# Substitutions in a minibinder for a MerR-type HTH protein

The target is an HTH merR-type domain-containing protein from Pleurocapsales.

Target sequence: MASLLIMGEAFFTSTEASKITGCSRRQLQYWRRQGVVVPTVNPGGKGRNVYYSESDLLILAVMEYLLSIGLNFDTSLTALNILMTKNLFLSAKSWTKDQTRLMFFLSLDNEEVRLENFNVELAKQKLEEGYPVIPFCCDRIYDKLQSNLKYFHQGQSDISCRENN

Starting binder: SDEVIKEVLEVLAQLDPDNEKVIEYKDDFLAMAEKYKGETDPKEREIALRFFRAILHMLRELLEEERRNQ

Computed backbone of the complex, before any changes:
């Protein structure tokens, strides 16, 4: 059991959050100012460090993923907000596979984003109706974040690794 | 609760006051402690308590580091 599993008690500076999530510090600052991803501690950043919780890191990882697959900023933010109301804020420890396997539909006429649980029959139906269908796996994003957290803490432990005698 | 705040202050008193990390953690702790005094929202109070526990953990690690280097 790694110390990373003490969820919600760990906080990360902007530099640490950047290393763990792959988001640049410039992106973190921009998203904080825009209210996209707001660090839990000192969100205004006035004169003191900001601190990201592990839940904040998950939100960062999701936003970074959405942009990386080619969604524009406004669409990604809309999708993130939908995810925040449905699944992401139950904390990662409460996620199940059927709560993390999702799909987006893009409404071509209304430019709307709709999110549903992944369902093969519904996906086939929507594709026949001519809607783009984008499968989305939150559990994969969560697993990558956990791997990065493990690697980050392992790097810190290597500085103090002489105690394993 | 007020127990974690007392523990933070006790560990701070044992640390080198000129250590830059200690200074930064102390400043961040005091800012949140001041906000906590007037906070009535249970969610915000919980966030503050979680932060105090995280600060306590980080300060205890610094104290162990200082003891090893002496």

Every structure and binding outcome here is a computed prediction, with no experimental measurement behind it.

## Candidate 1

We change histidine 57 to arginine and asparagine 69 to arginine, both in the binder's third helix. The starting design has no reliable placement, so neither old residue has a known partner. For binding, the pair is predicted to be beneficial, and this becomes the template, the best design so far, on which further substitutions are made.

Arg57 hydrogen-bonds to the backbone of target Phe11 and forms a salt bridge with target Glu16, while Arg69 finds no consistent partner. Arg57 looks the likelier contributor, but the two are not tested separately.

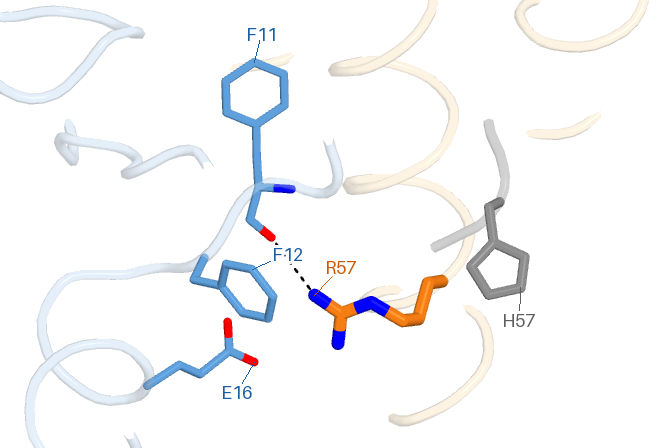
Histidine 57 to arginine beside target Phe11, Phe12 and Glu16, with the old side chain gray, the new one orange and target residues blue. These views use one predicted model apiece and draw its polar contacts as dashes; the text goes by what most predictions agree on, which may be fewer bonds.

## Candidate 2

Next come arginine 57 to proline, replacing the partner of target Phe11 and Glu16, and arginine 69 to asparagine, at a site without lasting contacts. Predicted affinity turns out lower, and the binder can no longer be placed reliably. Proline cannot make arginine's bonds and tends to distort helices, although the reversal at 69 may also matter.

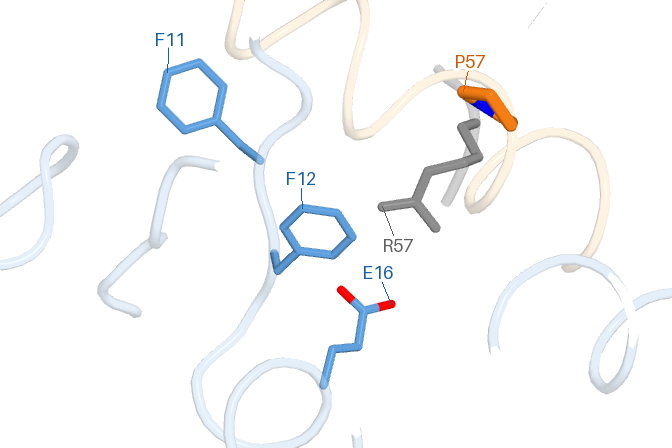
Arginine 57 to proline, overlaid on the earlier pose, with target Phe11, Phe12 and Glu16.

## Candidate 3

Consider alanine 54 to phenylalanine, in helix 3, where the small methyl group rests against target Phe11. Modelled affinity is raised greatly, and this becomes the template.

The ring reaches target Glu9, Phe11 and Tyr51, probably filling space that alanine leaves empty. The binder resettles, bringing its Asp28, Ala31 and Met32 against target Pro43. Its Arg57 gives up the bond to the Phe11 backbone, and its Met58 leaves target Thr13 and Tyr51.

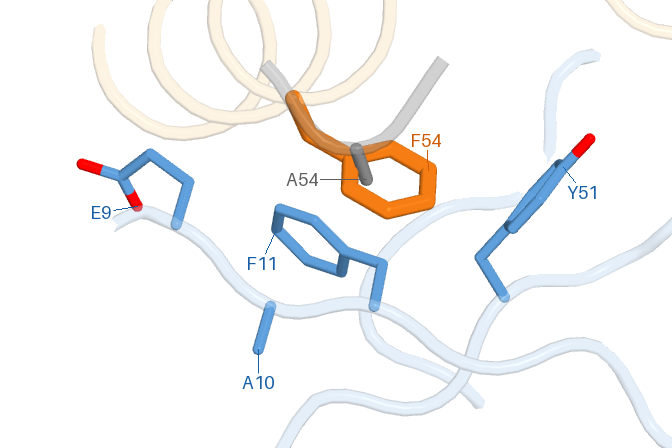
Alanine 54 to phenylalanine, with target Glu9, Ala10, Phe11 and Tyr51.

## Candidate 4

Lysine 35 to leucine alters a helix 2 residue that hydrogen-bonds to the backbone of target Asn42, and phenylalanine 54 to valine replaces the ring beside target Phe11 and Tyr51. The variant is predicted to perform far worse than the template, with no dependable binding mode. Leucine's side chain cannot donate a hydrogen bond and valine is short, so either could be responsible.

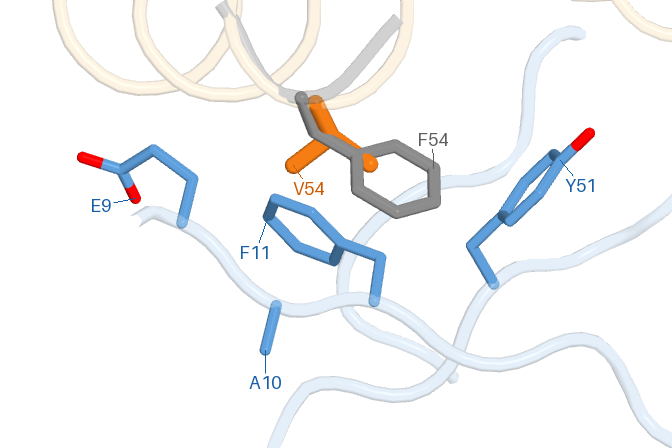
Phenylalanine 54 to valine, overlaid on the earlier pose, with target Glu9, Ala10, Phe11 and Tyr51.

## Candidate 5

Methionine 32 to glutamine changes a helix 2 side chain lying against target Val41 and Pro43. Computed binding persists essentially unchanged, and we keep the template.

Gln32 only grazes Val41. The binder moves, its Asp28 and Ala31 leave Pro43, and its Lys35 loses the bond to target Asn42. Why these losses cost so little is unclear.

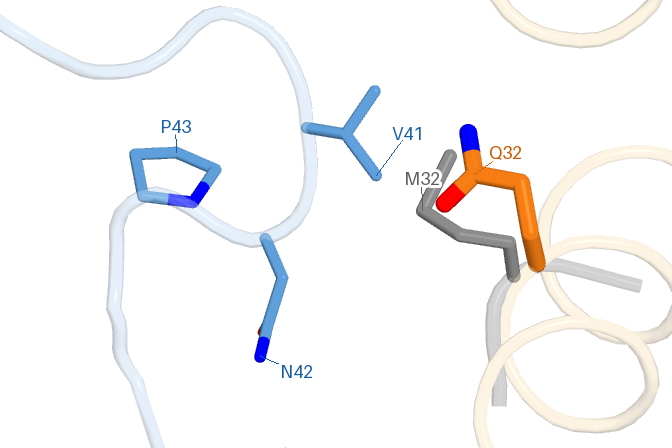
Methionine 32 to glutamine, with target Val41, Asn42 and Pro43.

## Candidate 6

Phenylalanine 51 to asparagine replaces a helix 3 ring nestled against target Phe11, Val41 and Tyr51. The predicted outcome is a large loss, and the docking becomes uncertain. A small polar amide is probably unable to cover this largely hydrophobic patch.

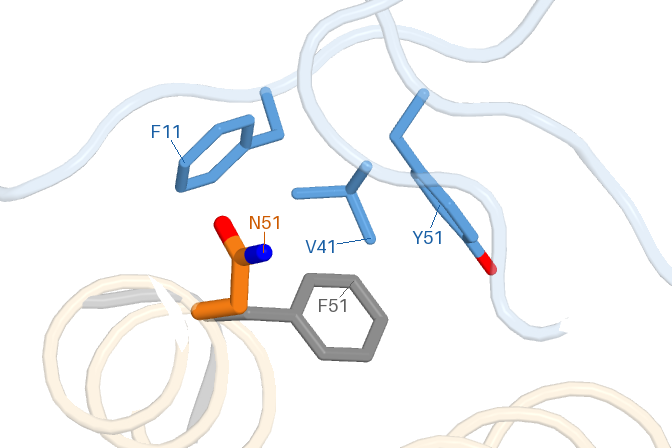
Phenylalanine 51 to asparagine, overlaid on the earlier pose, with target Phe11, Val41 and Tyr51.

## Candidate 7

Phenylalanine 54 to proline acts on the ring touching target Glu9, Phe11 and Tyr51. For modelled binding it is severely detrimental, and no convincing complex emerges. Proline removes the aromatic surface and probably disturbs helix 3 too.

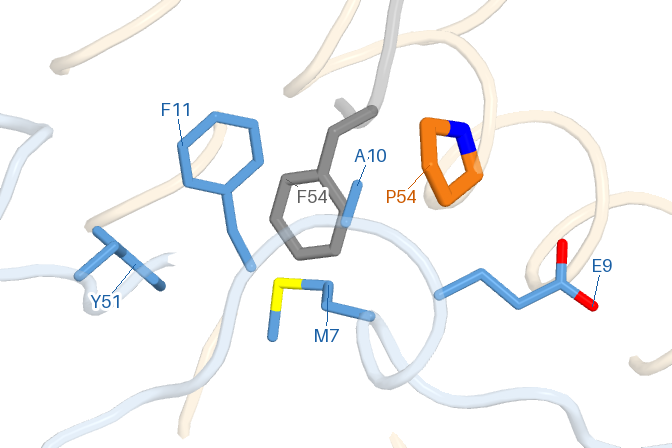
Phenylalanine 54 to proline, with target Met7, Glu9, Ala10, Phe11 and Tyr51.

## Candidate 8

With phenylalanine 54 to isoleucine, the same contacts are offered a branched aliphatic side chain. Predicted affinity turns out much lower, again without a trustworthy placement. Hydrophobicity alone seems insufficient, since isoleucine lacks the ring's reach and flat face.

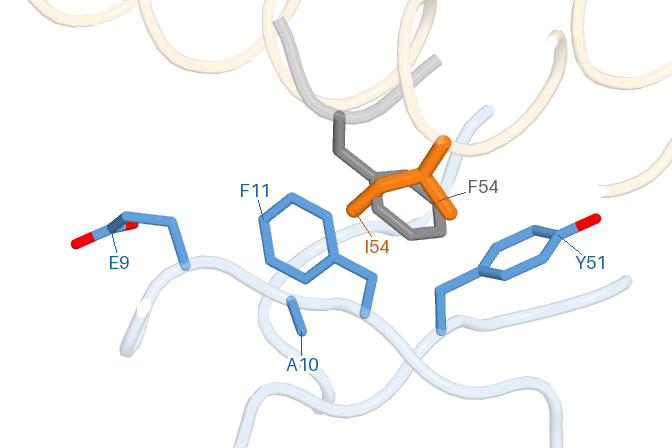
Phenylalanine 54 to isoleucine, with target Glu9, Ala10, Phe11 and Tyr51.

## Candidate 9

Now take phenylalanine 54 to leucine, again beside target Glu9, Phe11 and Tyr51. Relative to the template, expected affinity is sharply lowered.

The binder docks differently, with Leu54 against target Phe11, Phe12 and Tyr51. Its Arg57 trades a bond to the target Glu9 backbone for a salt bridge with Glu16, and its Ile47 and Met58 reach target Phe11 and Thr13, respectively. These additions apparently cannot replace the ring's fit.

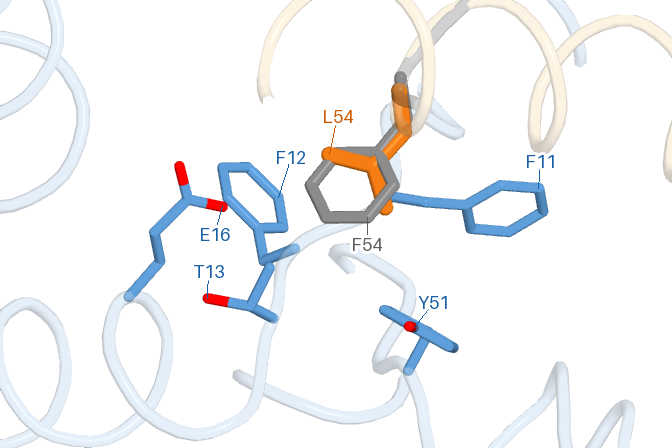
Phenylalanine 54 to leucine, with the old binder overlaid on the new pose, beside target Phe11, Phe12, Thr13, Glu16 and Tyr51.

## Candidate 10

Aspartate 28 to leucine changes a helix 2 residue that touches target Pro43 and hydrogen-bonds to target Asn49 and Tyr51. This variant is predicted to perform far worse than the template and has no well-defined position. Leucine is similar in shape but cannot accept those bonds, suggesting that the carboxylate anchors helix 2.

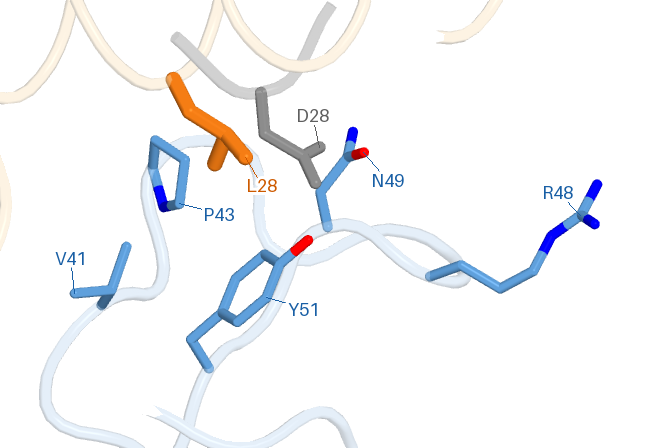
Aspartate 28 to leucine, with target Val41, Pro43, Arg48, Asn49 and Tyr51.

## Candidate 11

We combine lysine 35 to arginine, at the bond to the target Asn42 backbone, with phenylalanine 51 to methionine, against target Phe11, Val41 and Tyr51. Computed binding deteriorates badly, and the arrangement becomes unreliable. Arginine keeps the charge while methionine gives up the ring, so I suspect position 51, but this pair cannot settle it.

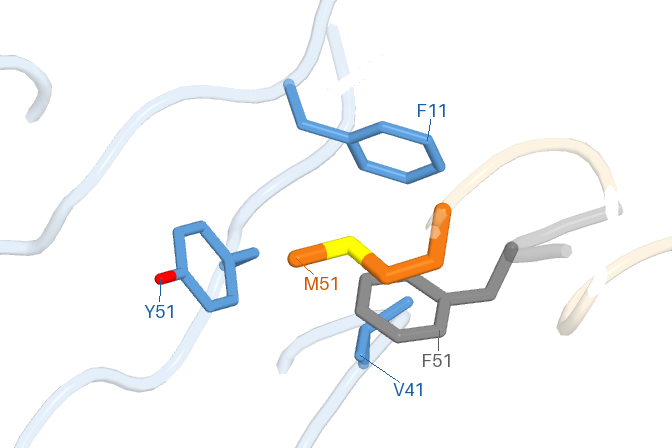
Phenylalanine 51 to methionine, with target Phe11, Val41 and Tyr51.

## Candidate 12

Methionine 32 to tryptophan enlarges the side chain beside target Val41 and Pro43. The predicted result is a heavy loss.

Trp32 touches both, but binder Asp28 and Ala31 leave Pro43, and Lys35 loses its bond to target Asn42. Glutamine sheds the same contacts without penalty, so those losses are not the whole explanation. The rigid indole may simply be too bulky.

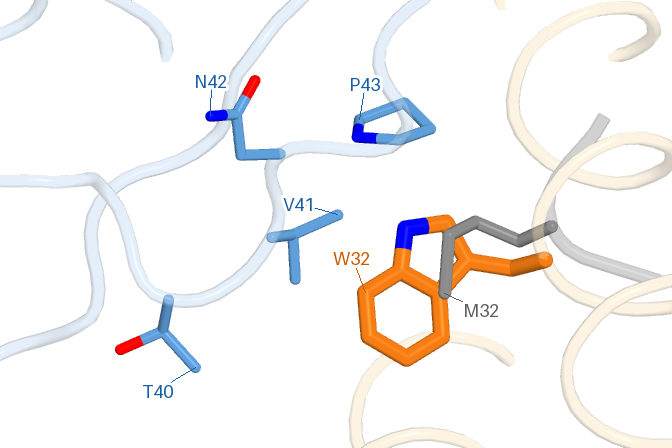
Methionine 32 to tryptophan, with target Thr40, Val41, Asn42 and Pro43.

## Candidate 13

Aspartate 27 to glutamate lengthens a helix 2 residue that just brushes target Arg48. The substitution is predicted to be beneficial for binding, and this becomes the template.

Glu27 lies along Arg48 and forms a salt bridge, presumably because the extra methylene brings the charge within reach. Binder Asp28 gains contact with target Gly47 and a bond to the Arg48 backbone. Binder Lys35 meets target Pro43, while Met32 leaves target Val41.

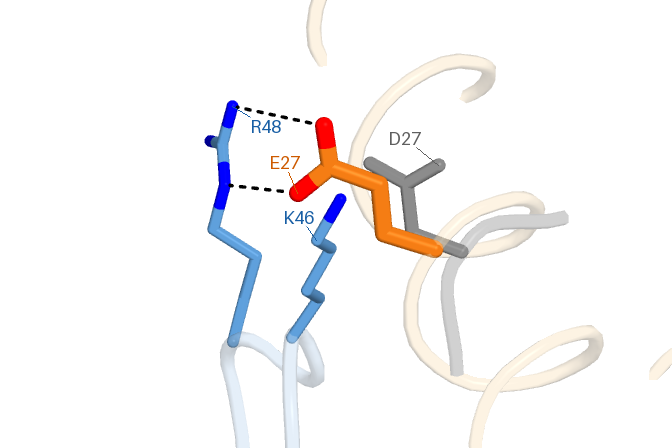
Aspartate 27 to glutamate, with target Lys46 and Arg48.

## Candidate 14

Leucine 63 to lysine falls in helix 3, at a site with no regular target partner. Modelled affinity turns out far lower. Lys63 has no partner either, so contacts do not explain this; the leucine may support the binder's own fold.

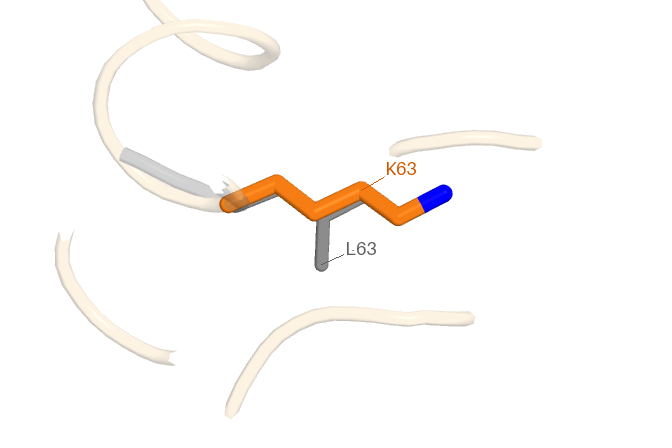
Leucine 63 to lysine, with the old binder overlaid on the new pose and no target residue near enough to draw.

## Candidate 15

Consider leucine 15 to phenylalanine, in a binder loop that does not engage the target, together with methionine 32 to glutamine, beside target Pro43. Predicted affinity is lowered.

Phe15 stays unengaged and Gln32 skims target Val41. The binder shifts so that its Ala31 meets target Arg48, but its Glu27 salt bridge breaks and its Asp28 leaves target Pro43 and Gly47. Glutamine was neutral on the earlier template, so either Phe15 is harmful or Gln32 suits this template less.

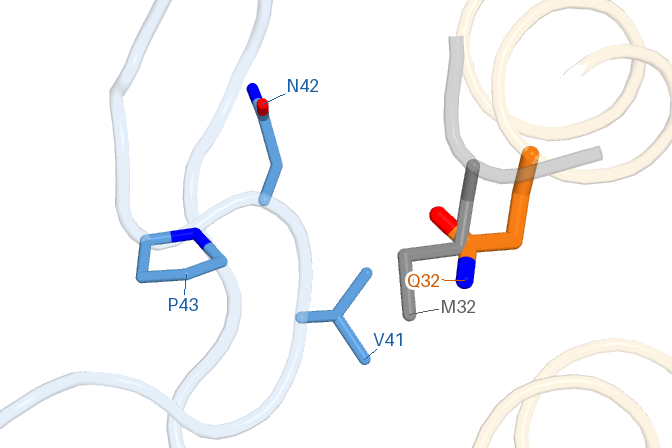
Methionine 32 to glutamine, with target Val41, Asn42 and Pro43.

## Candidate 16

Leucine 12 to isoleucine is in helix 1, with no persistent target contact. The variant is predicted to perform worse than the template.

Ile12 also stays clear of the target. Binder Arg50 gains a salt bridge with target Glu9, but Asp28 loses its bonds to the backbone of target Arg48 and Asn49. Altered packing within the binder may be passed on to helix 2.

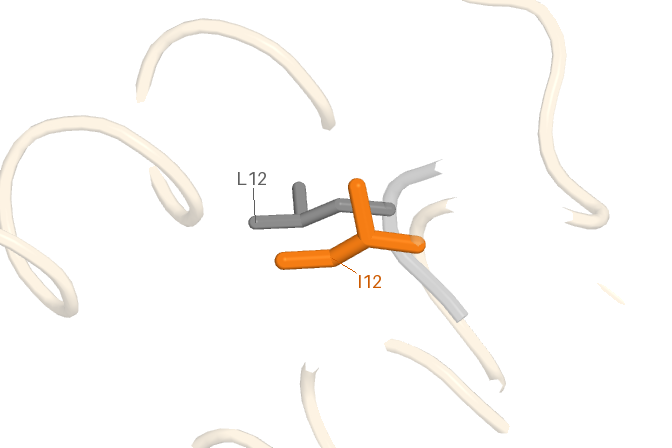
Leucine 12 to isoleucine, with no target residue near enough to draw.

## Candidate 17

Phenylalanine 54 to glutamine replaces a ring that now contacts target Ala10, Phe11 and Tyr51. Computed binding deteriorates.

Gln54 touches Phe11 and hydrogen-bonds to its backbone, but misses Ala10 and Tyr51. Binder Met32 regains target Val41, while Asp28 and Lys35 lose target Gly47 and Pro43, respectively. The new bond may partly offset the missing ring, as the drop is milder than for aliphatic replacements on the earlier template.

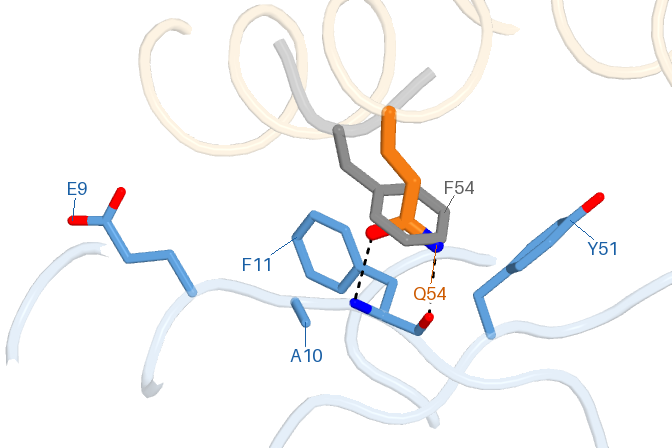
Phenylalanine 54 to glutamine, with target Glu9, Ala10, Phe11 and Tyr51.

## Candidate 18

Isoleucine 47 to leucine reshapes a helix 3 residue resting on target Thr40. The modelled outcome is a large loss.

Leu47 keeps Thr40 and adds target Phe11 and Val41, while binder Phe54 loses target Ala10. Perhaps the different branching nudges helix 3 out of place, but the contacts hardly explain so large a drop.

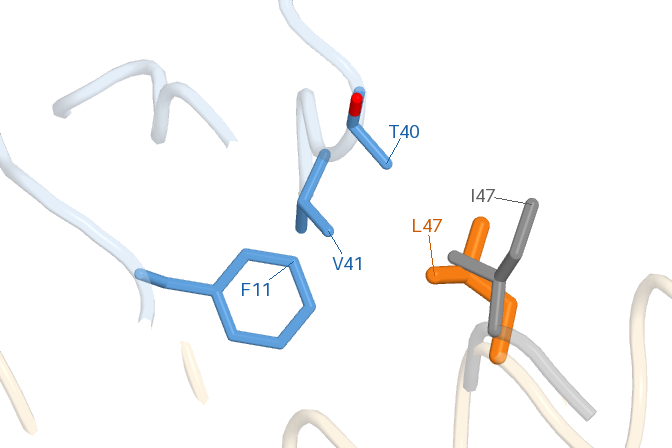
Isoleucine 47 to leucine, with target Phe11, Thr40 and Val41.

## Candidate 19

Arginine 53 to tryptophan replaces a helix 3 neighbour of target Glu9, and phenylalanine 54 to methionine replaces the ring against target Ala10, Phe11 and Tyr51. Together they are predicted to be strongly detrimental to binding.

The binder reorients, with Trp53 on target Met7 and Met54 retaining Phe11 and Tyr51. Its Ile47 reaches Phe11, but its Asp28 loses target Gly47 and the bonds to the Arg48 and Asn49 backbone. Either substitution could be displacing that anchor.

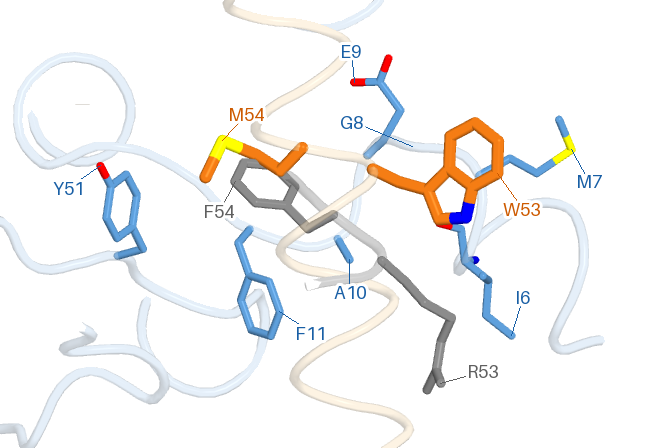
Arginine 53 to tryptophan and phenylalanine 54 to methionine, with target residues Ile6 through Phe11 and Tyr51.

## What the predictions favor

The best design is candidate 13, which carries Glu27, Phe54, Arg57 and Arg69. It has a confidently modelled interface and is predicted to bind far better than the start.

Final binder: SDEVIKEVLEVLAQLDPDNEKVIEYKEDFLAMAEKYKGETDPKEREIALRFFRFILRMLRELLEEERRRQ

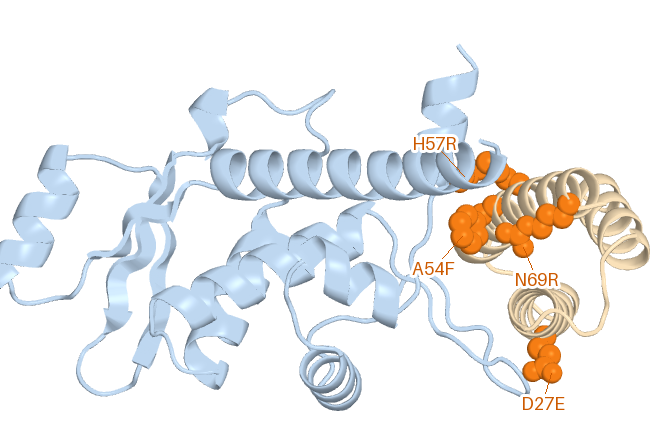
The final complex, with the target pale blue, the binder pale orange and side chains that differ from the start as orange spheres.

On helix 3, the predictions favor phenylalanine at both 51 and 54, covering target Phe11 and Tyr51, with isoleucine at 47 against target Thr40. On helix 2, they favor aspartate at 28, hydrogen-bonded to target Arg48, Asn49 and Tyr51, and an acid long enough to reach Arg48 from 27. Binder Ala31, Met32 and Lys35 line target Pro43, and Lys35 also bonds to the Asn42 backbone.

The arginines at 57 and 69 help as a pair, though in the final model only Arg69 engages the target, through a salt bridge with Glu163. Beside it, binder Arg68 hydrogen-bonds to target Ser160, a contact left untested.

The predictions argue against giving up either aromatic ring, putting proline in helix 3, making 28 hydrophobic or making 32 bulky. They also favor keeping the binder's Leu12 and Leu63, which matter even without touching the target.